# An antibody Fv against the PpiC domain of PrsA

The starting design was an antibody Fv that sat with its third heavy-chain loop, CDR-H3, against the PpiC domain of the foldase PrsA from Clostridium tetani. All structures and outcomes here were predicted by computation, and none was checked by experiment.

Target sequence: KPTFHAQHVLVKTEEEAKKVKARLDKGEDIKKIAKELSIDPSAKENSGDLGKAPYSSMVKPFADAIVKLNKGEISQPVKSQFGYHVIKLID

Starting design: VH: QVQLVQSGAEVKKPGASVKVSCKASGYFFDSYYMHWVRQAPGQGLEWMGYIFPFTGTTKYHQNFKDRVTMTRDTSISTAYMELSRLRSDDTAVYYCARSAHPMFIITALAYWGQGTTVTVSS VL: DIVMSQSPSSLSASVGDRVTITCKSSQSFYDSDDGDLNLAWYQQKPGKSPKLLIYWIDERASGVPDRFSGSGSGTDFTLTISSLQPEDFATYYCQQRGLSFTFGQGTKLEIK

A model of the two together, with the target as the first chain:
């Protein structure tokens, strides 16, 4: 079964997510941004690093976004029931 | 270390309600789905539903939809399951169980409470 | 009704045996919010809470011995214990995640 390793930052609004995307595109460290800004409560412990998981284990909007990314690429804001994700595919 | 500690055993009459608590520690309570599963004496496991503490969003099995309410208090890392209009076949051990992975990675139930025995008898 | 059917309902086996337990869904389940979710297996000993063994069909949970393995696809899934040990006496449950999180009825494994 296909798997991925991703990181993310979760924020409440699309505007916040666009700002996160812009910072990441300029090369800022996603782990630092996740600890600073992510409303995903687990970010305090995992710095936004989700570990390795199969695509089939993900909520659909997140899975759909991941399949469009190349290694190292950062997504546009992705809306889910949790807010807006900015996702970086590690591999 | 992850711990789920449930409230004590309850004896109820038919028609009453019961509210079982599940206090979590050792992890960020808001991030993980909390499920409720029951087991009648000598029977198998029966999934009742879940709550996602971050949002309070719930999903209930159709068999319980009209009688169950799952809630949480994030300030004390505690989940609750209330079952109303009890009948004798609700006699069971009720478990809370936490998902293995946080939020949008939906996985199996890695951590279980010790169980709460609810006995419904006249 | 959505049913997870395990077979056998019970079995007896000797230490060292290879044991296979099957789980069959009456139909495929998919919950779009939960993805195309897979199957989990749990072990439960008398008087104890269930313990997760396998998730995502074939991934062992932390601390689970490698004699336990899972396989399957579609509606048909198996749990295999490659060399049965005395501590494996227990009831085993599958759980498929789709429209609901229904458990199989259980398989009691007795050690001869």
């Amino acid at each position: 079964k296909p798997t991925f390793h991703a990181q993310h930052v979760l924020v409440k609004t699309e505007e916040e997510a666009k700002k996160v995307k812009a910072r990441l595109d300029k090369g800022e460290d996603i782990k630092k941004i996740a600890k600073e800004l992510s409303i995903d409560p687990s970010a305090k412990e995992n710095s936004g690093d989700l570990g390795k998981a199969p695509y089939s284990s993900m909520v659909k909007p997140f899975a759909d976004a991941i399949v469009k990314l190349n290694k190292g690429e950062i997504s546009q804001p992705v809306k889910s029931q949790f807010g807006y994700h900015v996702i970086k595919l590690i591999d | 270390q992850v711990q789920l500690v449930q409230s004590g055993a309850e004896v109820k009459k038919p028609g009453a309600s019961v509210k079982v608590s599940c206090k979590a520690s050792g992890y960020f309570f808001d991030s993980y789905y909390m499920h409720w599963v029951r087991q009648a004496p000598g029977q198998g496991l029966e999934w009742m539903g879940y709550i996602f503490p971050f949002t309070g969003t719930t999903k209930y099995h159709q068999n319980f939809k009209d009688r169950v309410t799952m809630t949480r208090d994030t300030s004390i890392s505690t989940a609750y399951m209330e079952l109303s209009r009890l009948r004798s076949d609700d006699t069971a051990v009720y478990y809370c169980a936490r998902s293995a992975h946080p939020m949008f990675i939906i996985t199996a139930l890695a951590y279980w409470g010790q169980g709460t025995t609810v006995t419904v008898s006249s | 009704d959505i049913v997870m059917s395990q077979s056998p309902s019970s079995l007896s086996a000797s230490v060292g045996d290879r044991v296979t337990i099957t789980c069959k869904s009456s139909q495929s389940f998919y919950d779009s919010d939960d993805g195309d979710l897979n199957l989990a297996w749990y072990q439960q000993k008398p008087g104890k809470s269930p313990k997760l063994l396998i998730y995502w069909i074939d991934e062992r949970a932390s601390g689970v011995p490698d004699r336990f393995s899972g396989s399957g696809s579609g509606t048909d899934f198996t749990l295999t214990i490659s060399s049965l040990q005395p501590e494996d006496f227990a009831t085993y449950y599958c759980q498929q995640r789709g429209l609901s999180f229904t458990f199989g009825q259980g398989t009691k494994l007795e050690i001869k």

Binder residues are marked VH or VL and numbered sequentially along each chain, while unmarked residues belong to the target. VH F104 occupied a pocket lined by H8, L50, M58, V59, F62, F82 and H85. The backbones of VH F104 and VH I106 hydrogen-bonded to V59 and S57, respectively. CDR-H1 lay along P41, S42 and E45, CDR-H2 reached P41 and F82, and the light chain met K1 and the stretch from A53 to S57. Each trial was compared with the baseline, meaning the best design up to that point.

## CDR-H1 and CDR-L1 at the edges

Trial 1 made the swap VH F28I, and the predicted effect was positive. The phenylalanine had rested against E45, whereas isoleucine reached P41 as well. A compact, branched side chain probably fitted better beside the proline ring. This design became the baseline.

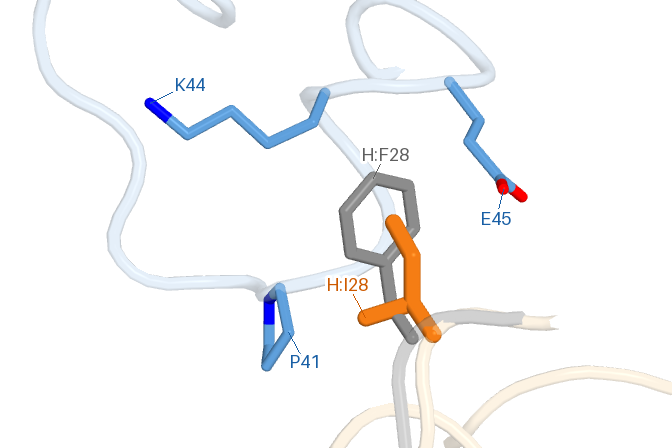
VH F28I beside target P41, K44 and E45, with the old side chain in gray, the new one in orange and target residues in blue. Only one of the repeated predictions is pictured each time, with dashes for its possible hydrogen bonds; some don't hold up in repeat predictions, and the text doesn't count them.

In trial 2, VL N38Y had a negative predicted effect. The asparagine had only grazed S56 and S57, while tyrosine pressed against both and hydrogen-bonded to the backbone of S56. These added contacts did not explain the decline, and the swap was dropped.

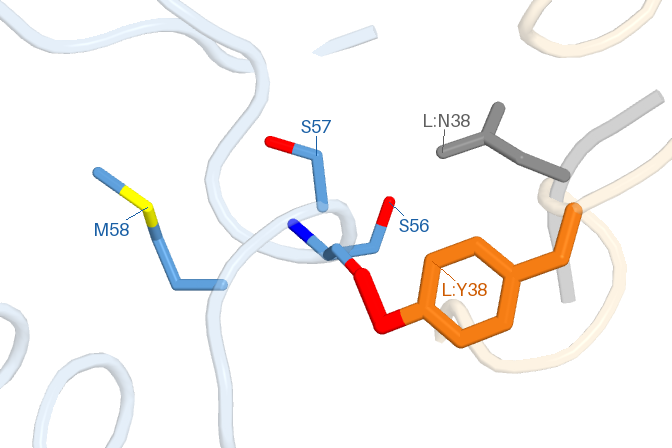
VL N38Y with target S56, S57 and M58.

Trial 3 paired VH F52W with VL N38P, and the predicted effect was negative. Tryptophan kept the contact with F82 and proline brushed S56, but the binder shifted, parting VH F54 from I39 and VH I106 from V59. Either the bulkier ring or proline's constrained backbone could have moved it. Neither swap was kept.

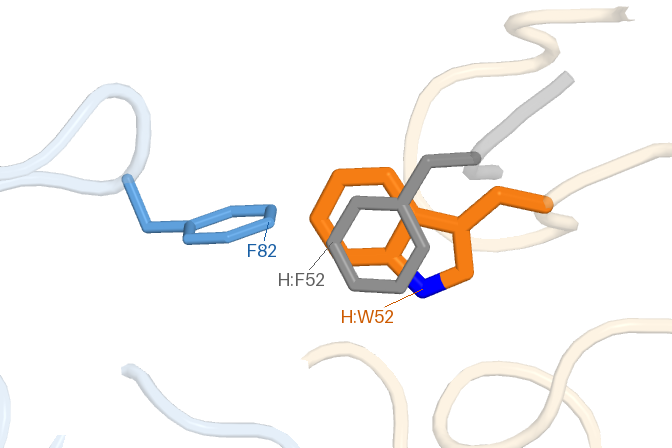
VH F52W next to target F82.

## Around target F82, S42 and S56

Trial 4 combined VH T55I and VH M103Q, with a positive predicted effect. Threonine had scarcely reached F82, while the larger, nonpolar isoleucine lay against Q81 and F82. Glutamine kept methionine's contact with D40, exchanged P41 and F82 for S42 and L50, and hydrogen-bonded to S42. Better hydrophobic cover, the new polar contact or both may have helped, and the pair entered the baseline.

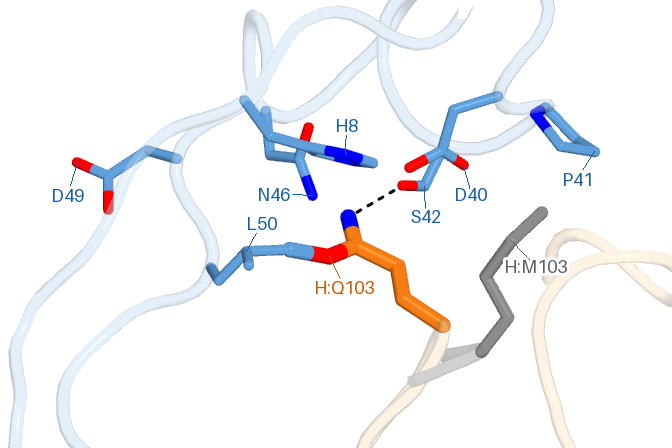
VH M103Q among target H8, D40, P41, S42, N46, D49 and L50.

For VH F52W, VL W56E and VL R97Y in trial 5, the predicted effect was strongly negative. In the baseline, VH F52 had touched F82, VL W56 had covered A53, P54 and S57, and VL R97 had hydrogen-bonded to the backbone of S56. The variant could not be placed reliably on the target and was discarded. Replacing a broad aromatic surface with a charge was a plausible cause, though the swaps were not separated.

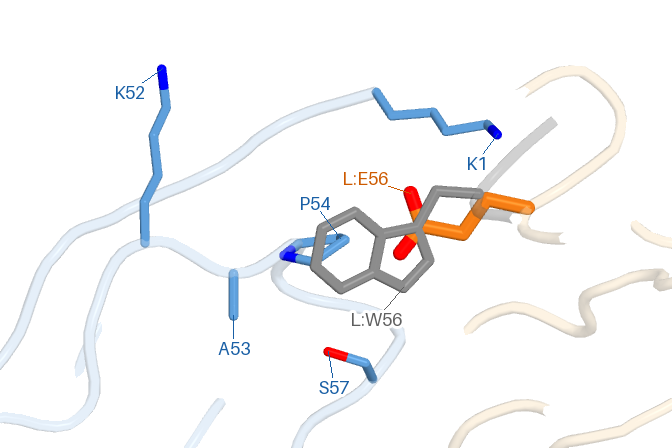
VL W56E with target K1, K52, A53, P54 and S57.

Trial 6 introduced VH F52L, VL D33Y and VL R97S, and the predicted effect was positive. Leucine still met F82, and tyrosine lay against K60 as aspartate had. Serine gave up arginine's hydrogen bond to S56 and made no lasting contact. Elsewhere, VL L37 gained contact with S56 and VH P102 with S42, while VH Q103 lost its hydrogen bond to S42. No single swap could be credited, and all three were carried forward.

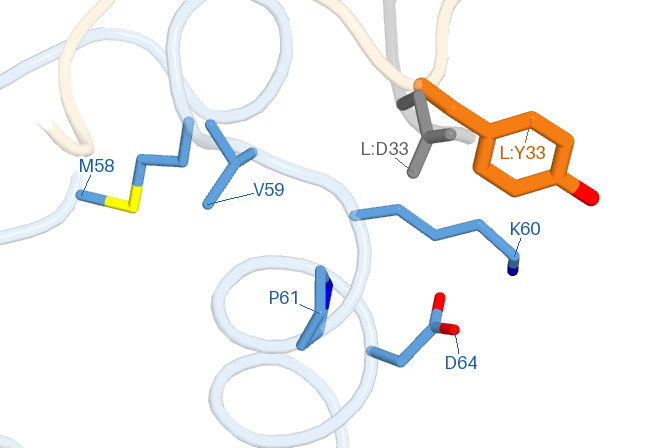
VL D33Y near target M58, V59, K60, P61 and D64.

## The pocket and the patch at target L10

Trial 7 tested VH F54L with VH F104Y, and the predicted effect was strongly negative. Leucine kept P41 and F82 but lost L10. Tyrosine stayed in the pocket and added a hydrogen bond to D40, while VH S31 and VH P102 stopped resting against S42. A new hydrogen bond was thus no guarantee of a better design, and the baseline stood.

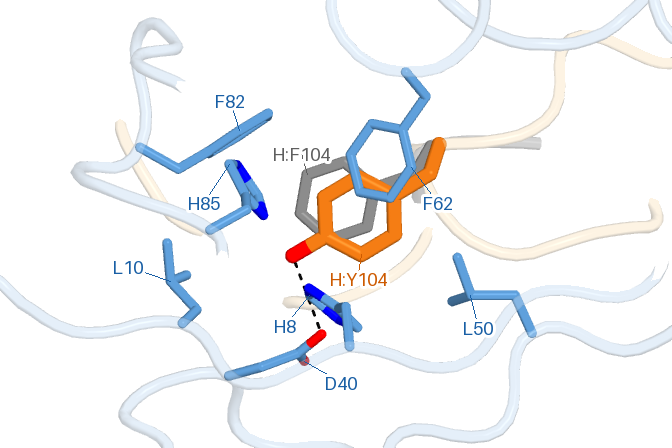
VH F104Y among target H8, L10, D40, L50, F62, F82 and H85.

In trial 8, VH F54L and VL Y33S together had a negative predicted effect. Leucine held only P41, losing L10 and F82, and serine hardly reached K60, where tyrosine had rested. Both designs with VH L54 had lost L10, suggesting that this patch needed the reach of a phenyl ring. The pair was set aside.

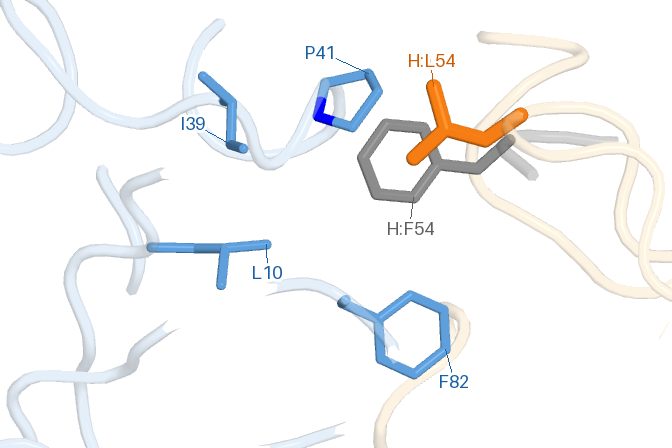
VH F54L with target L10, I39, P41 and F82.

## The loops facing target P41, S42 and S56

Trial 9 brought VH P102L and VL G35D, whose joint predicted effect was positive. Leucine replaced proline's contact with S42 by glancing contacts with S42, N46 and L50, and aspartate lost glycine's backbone hydrogen bond to S56. The benefit may have been indirect, since VH Q103 gained F82, VH F104 regained L50, and VH S31 moved its hydrogen bond from the backbone of S42 to the side chain. Both swaps joined the baseline.

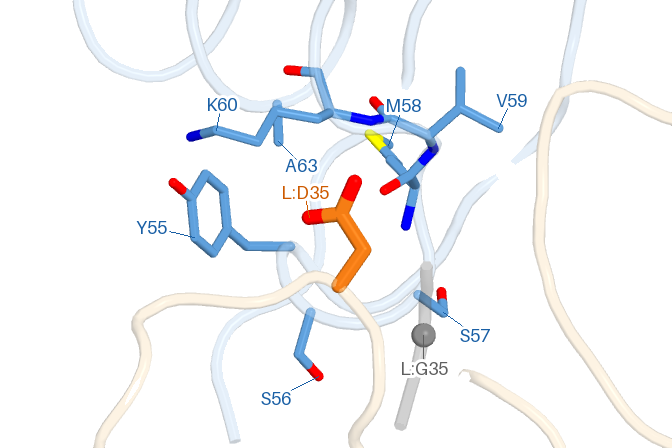
VL G35D beside target Y55 through K60 and A63.

Trial 10 made the reversion VH I28F, and the predicted effect was strongly negative. Phenylalanine kept S42 and E45 but lost P41, and the hydrogen bond from VH S31 to S42 disappeared. Like trial 1, this isolated swap favored isoleucine, probably for its fit against P41. VH I28 stayed.

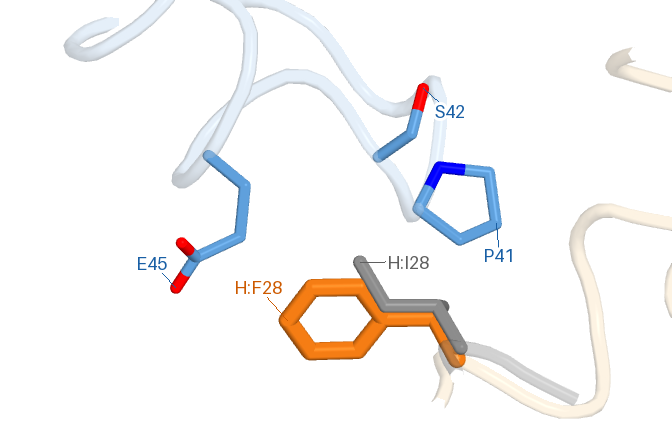
VH I28F with target P41, S42 and E45.

VH Q103P, in trial 11, had a negative predicted effect. Both side chains touched F82, so the direct contacts offered little explanation. Proline lacks a backbone NH and restricts loop geometry, which may have suited this position poorly. Glutamine was retained.

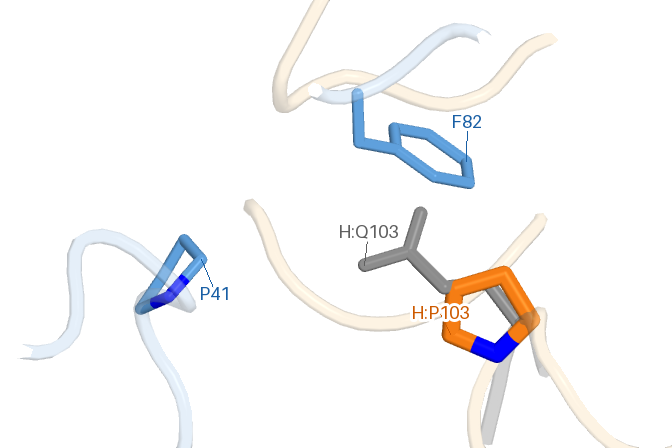
VH Q103P near target P41 and F82.

## The pocket and its rim at target F82

Trial 12 combined VH L52N and VH F104S, with a strongly negative predicted effect. Leucine had rested on F82 and phenylalanine had filled the pocket, but no dependable placement emerged for the variant, which was dropped. Small polar side chains presumably left this largely hydrophobic surface poorly covered, although each swap's share was unknown.

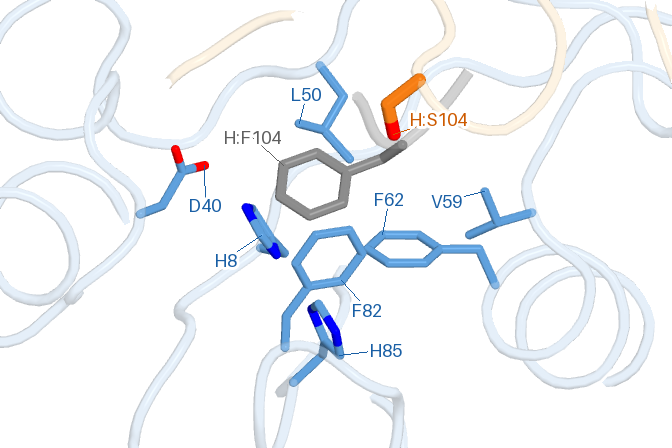
VH F104S, with the variant laid onto the earlier design's pose, among target H8, D40, L50, V59, F62, F82 and H85.

For VH L52I with VH F104Y in trial 13, the predicted effect was positive, and both entered the baseline. Isoleucine kept the contact with F82. Tyrosine preserved the pocket contacts and the backbone bond to V59, and added a hydrogen bond to D40, a natural partner for its hydroxyl. The same tyrosine had appeared in trial 7, so the opposite outcomes probably reflected the accompanying swap or the changed baseline.

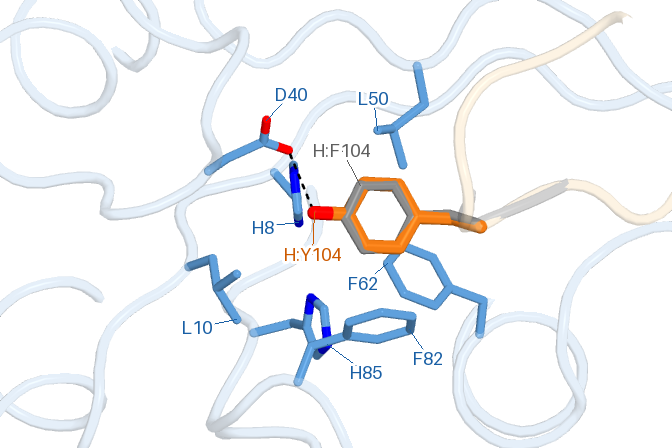
VH F104Y surrounded by target H8, L10, D40, L50, F62, F82 and H85.

## The outer contacts of VH and VL

Trial 14 made VH S31A and VL Y33N, and the predicted effect was roughly neutral. Serine's hydrogen bond to S42 and the one tyrosine had by then formed with D64 both gave way to faint contacts. Such peripheral bonds may have added little because water could replace them. The baseline was unchanged.

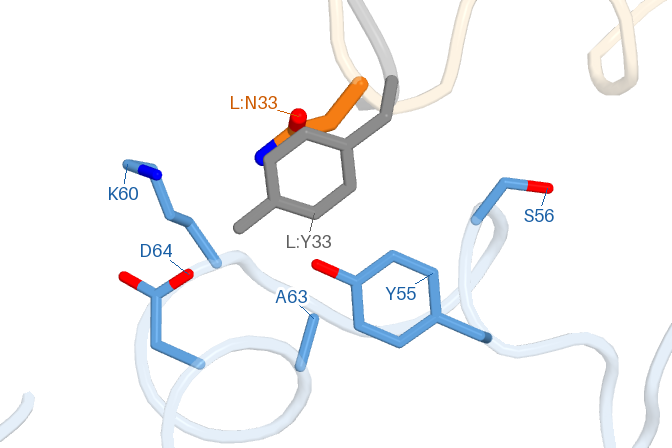
VL Y33N with target Y55, S56, K60, A63 and D64.

In trial 15, VH F54Y and VL W56S had a negative predicted effect. Tyrosine kept P41 and hydrogen-bonded to the backbone of I39, but no longer nestled against L10 and I39. Serine made a backbone hydrogen bond to K1 while giving up tryptophan's cover of A53, P54 and S57. At both sites packing was traded for a polar contact, apparently at a net cost, and neither swap was kept.

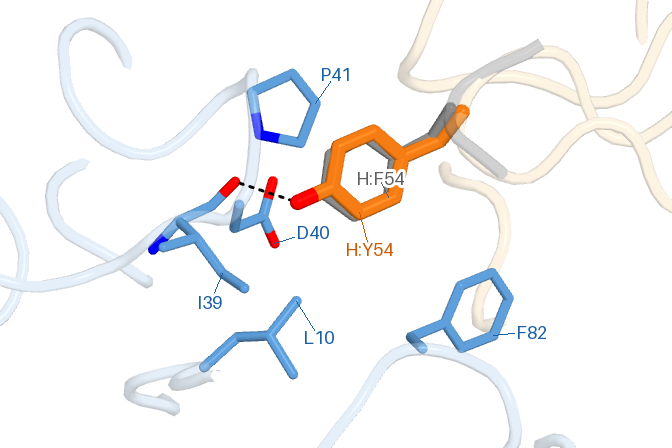
VH F54Y beside target L10, I39, D40, P41 and F82.

## The interface as a whole

The best design came from trial 13. Relative to the start it carried VH F28I, F52I, T55I, P102L, M103Q and F104Y, along with VL D33Y, G35D and R97S. Their combined predicted effect was strongly positive, and the interface was modelled with confidence.

Final design: VH: QVQLVQSGAEVKKPGASVKVSCKASGYIFDSYYMHWVRQAPGQGLEWMGYIIPFIGTTKYHQNFKDRVTMTRDTSISTAYMELSRLRSDDTAVYYCARSAHLQYIITALAYWGQGTTVTVSS VL: DIVMSQSPSSLSASVGDRVTITCKSSQSFYDSYDDDLNLAWYQQKPGKSPKLLIYWIDERASGVPDRFSGSGSGTDFTLTISSLQPEDFATYYCQQSGLSFTFGQGTKLEIK

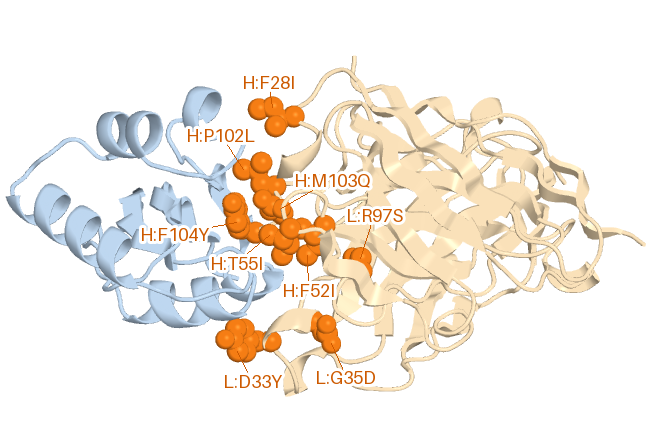
The whole final complex, with the target in pale blue, the binder in pale orange and side chains that differ from the start as orange spheres.

The predictions favored an aromatic ring at VH 104 in the target's pocket, with tyrosine able to reach D40, and a CDR-H3 backbone bonded to S57 and V59. Around that core they favored isoleucine at VH 28 against P41, the best-isolated preference, and aliphatic side chains at VH 52 and VH 55 against F82. The better designs also kept phenylalanine at VH 54 over L10, I39 and P41, and tryptophan at VL 56 over A53, P54 and S57. VH 31 and VL 33 appeared more tolerant.

Single swaps argued against phenylalanine at VH 28, proline at VH 103 and tyrosine at VL 38. Combined swaps argued, less directly, against tryptophan at VH 52, leucine or tyrosine at VH 54, and small polar or charged replacements at VH 52, VH 104 and VL 56. Overall, the predictions favored close hydrophobic packing, with hydrogen bonds added only where that packing survived.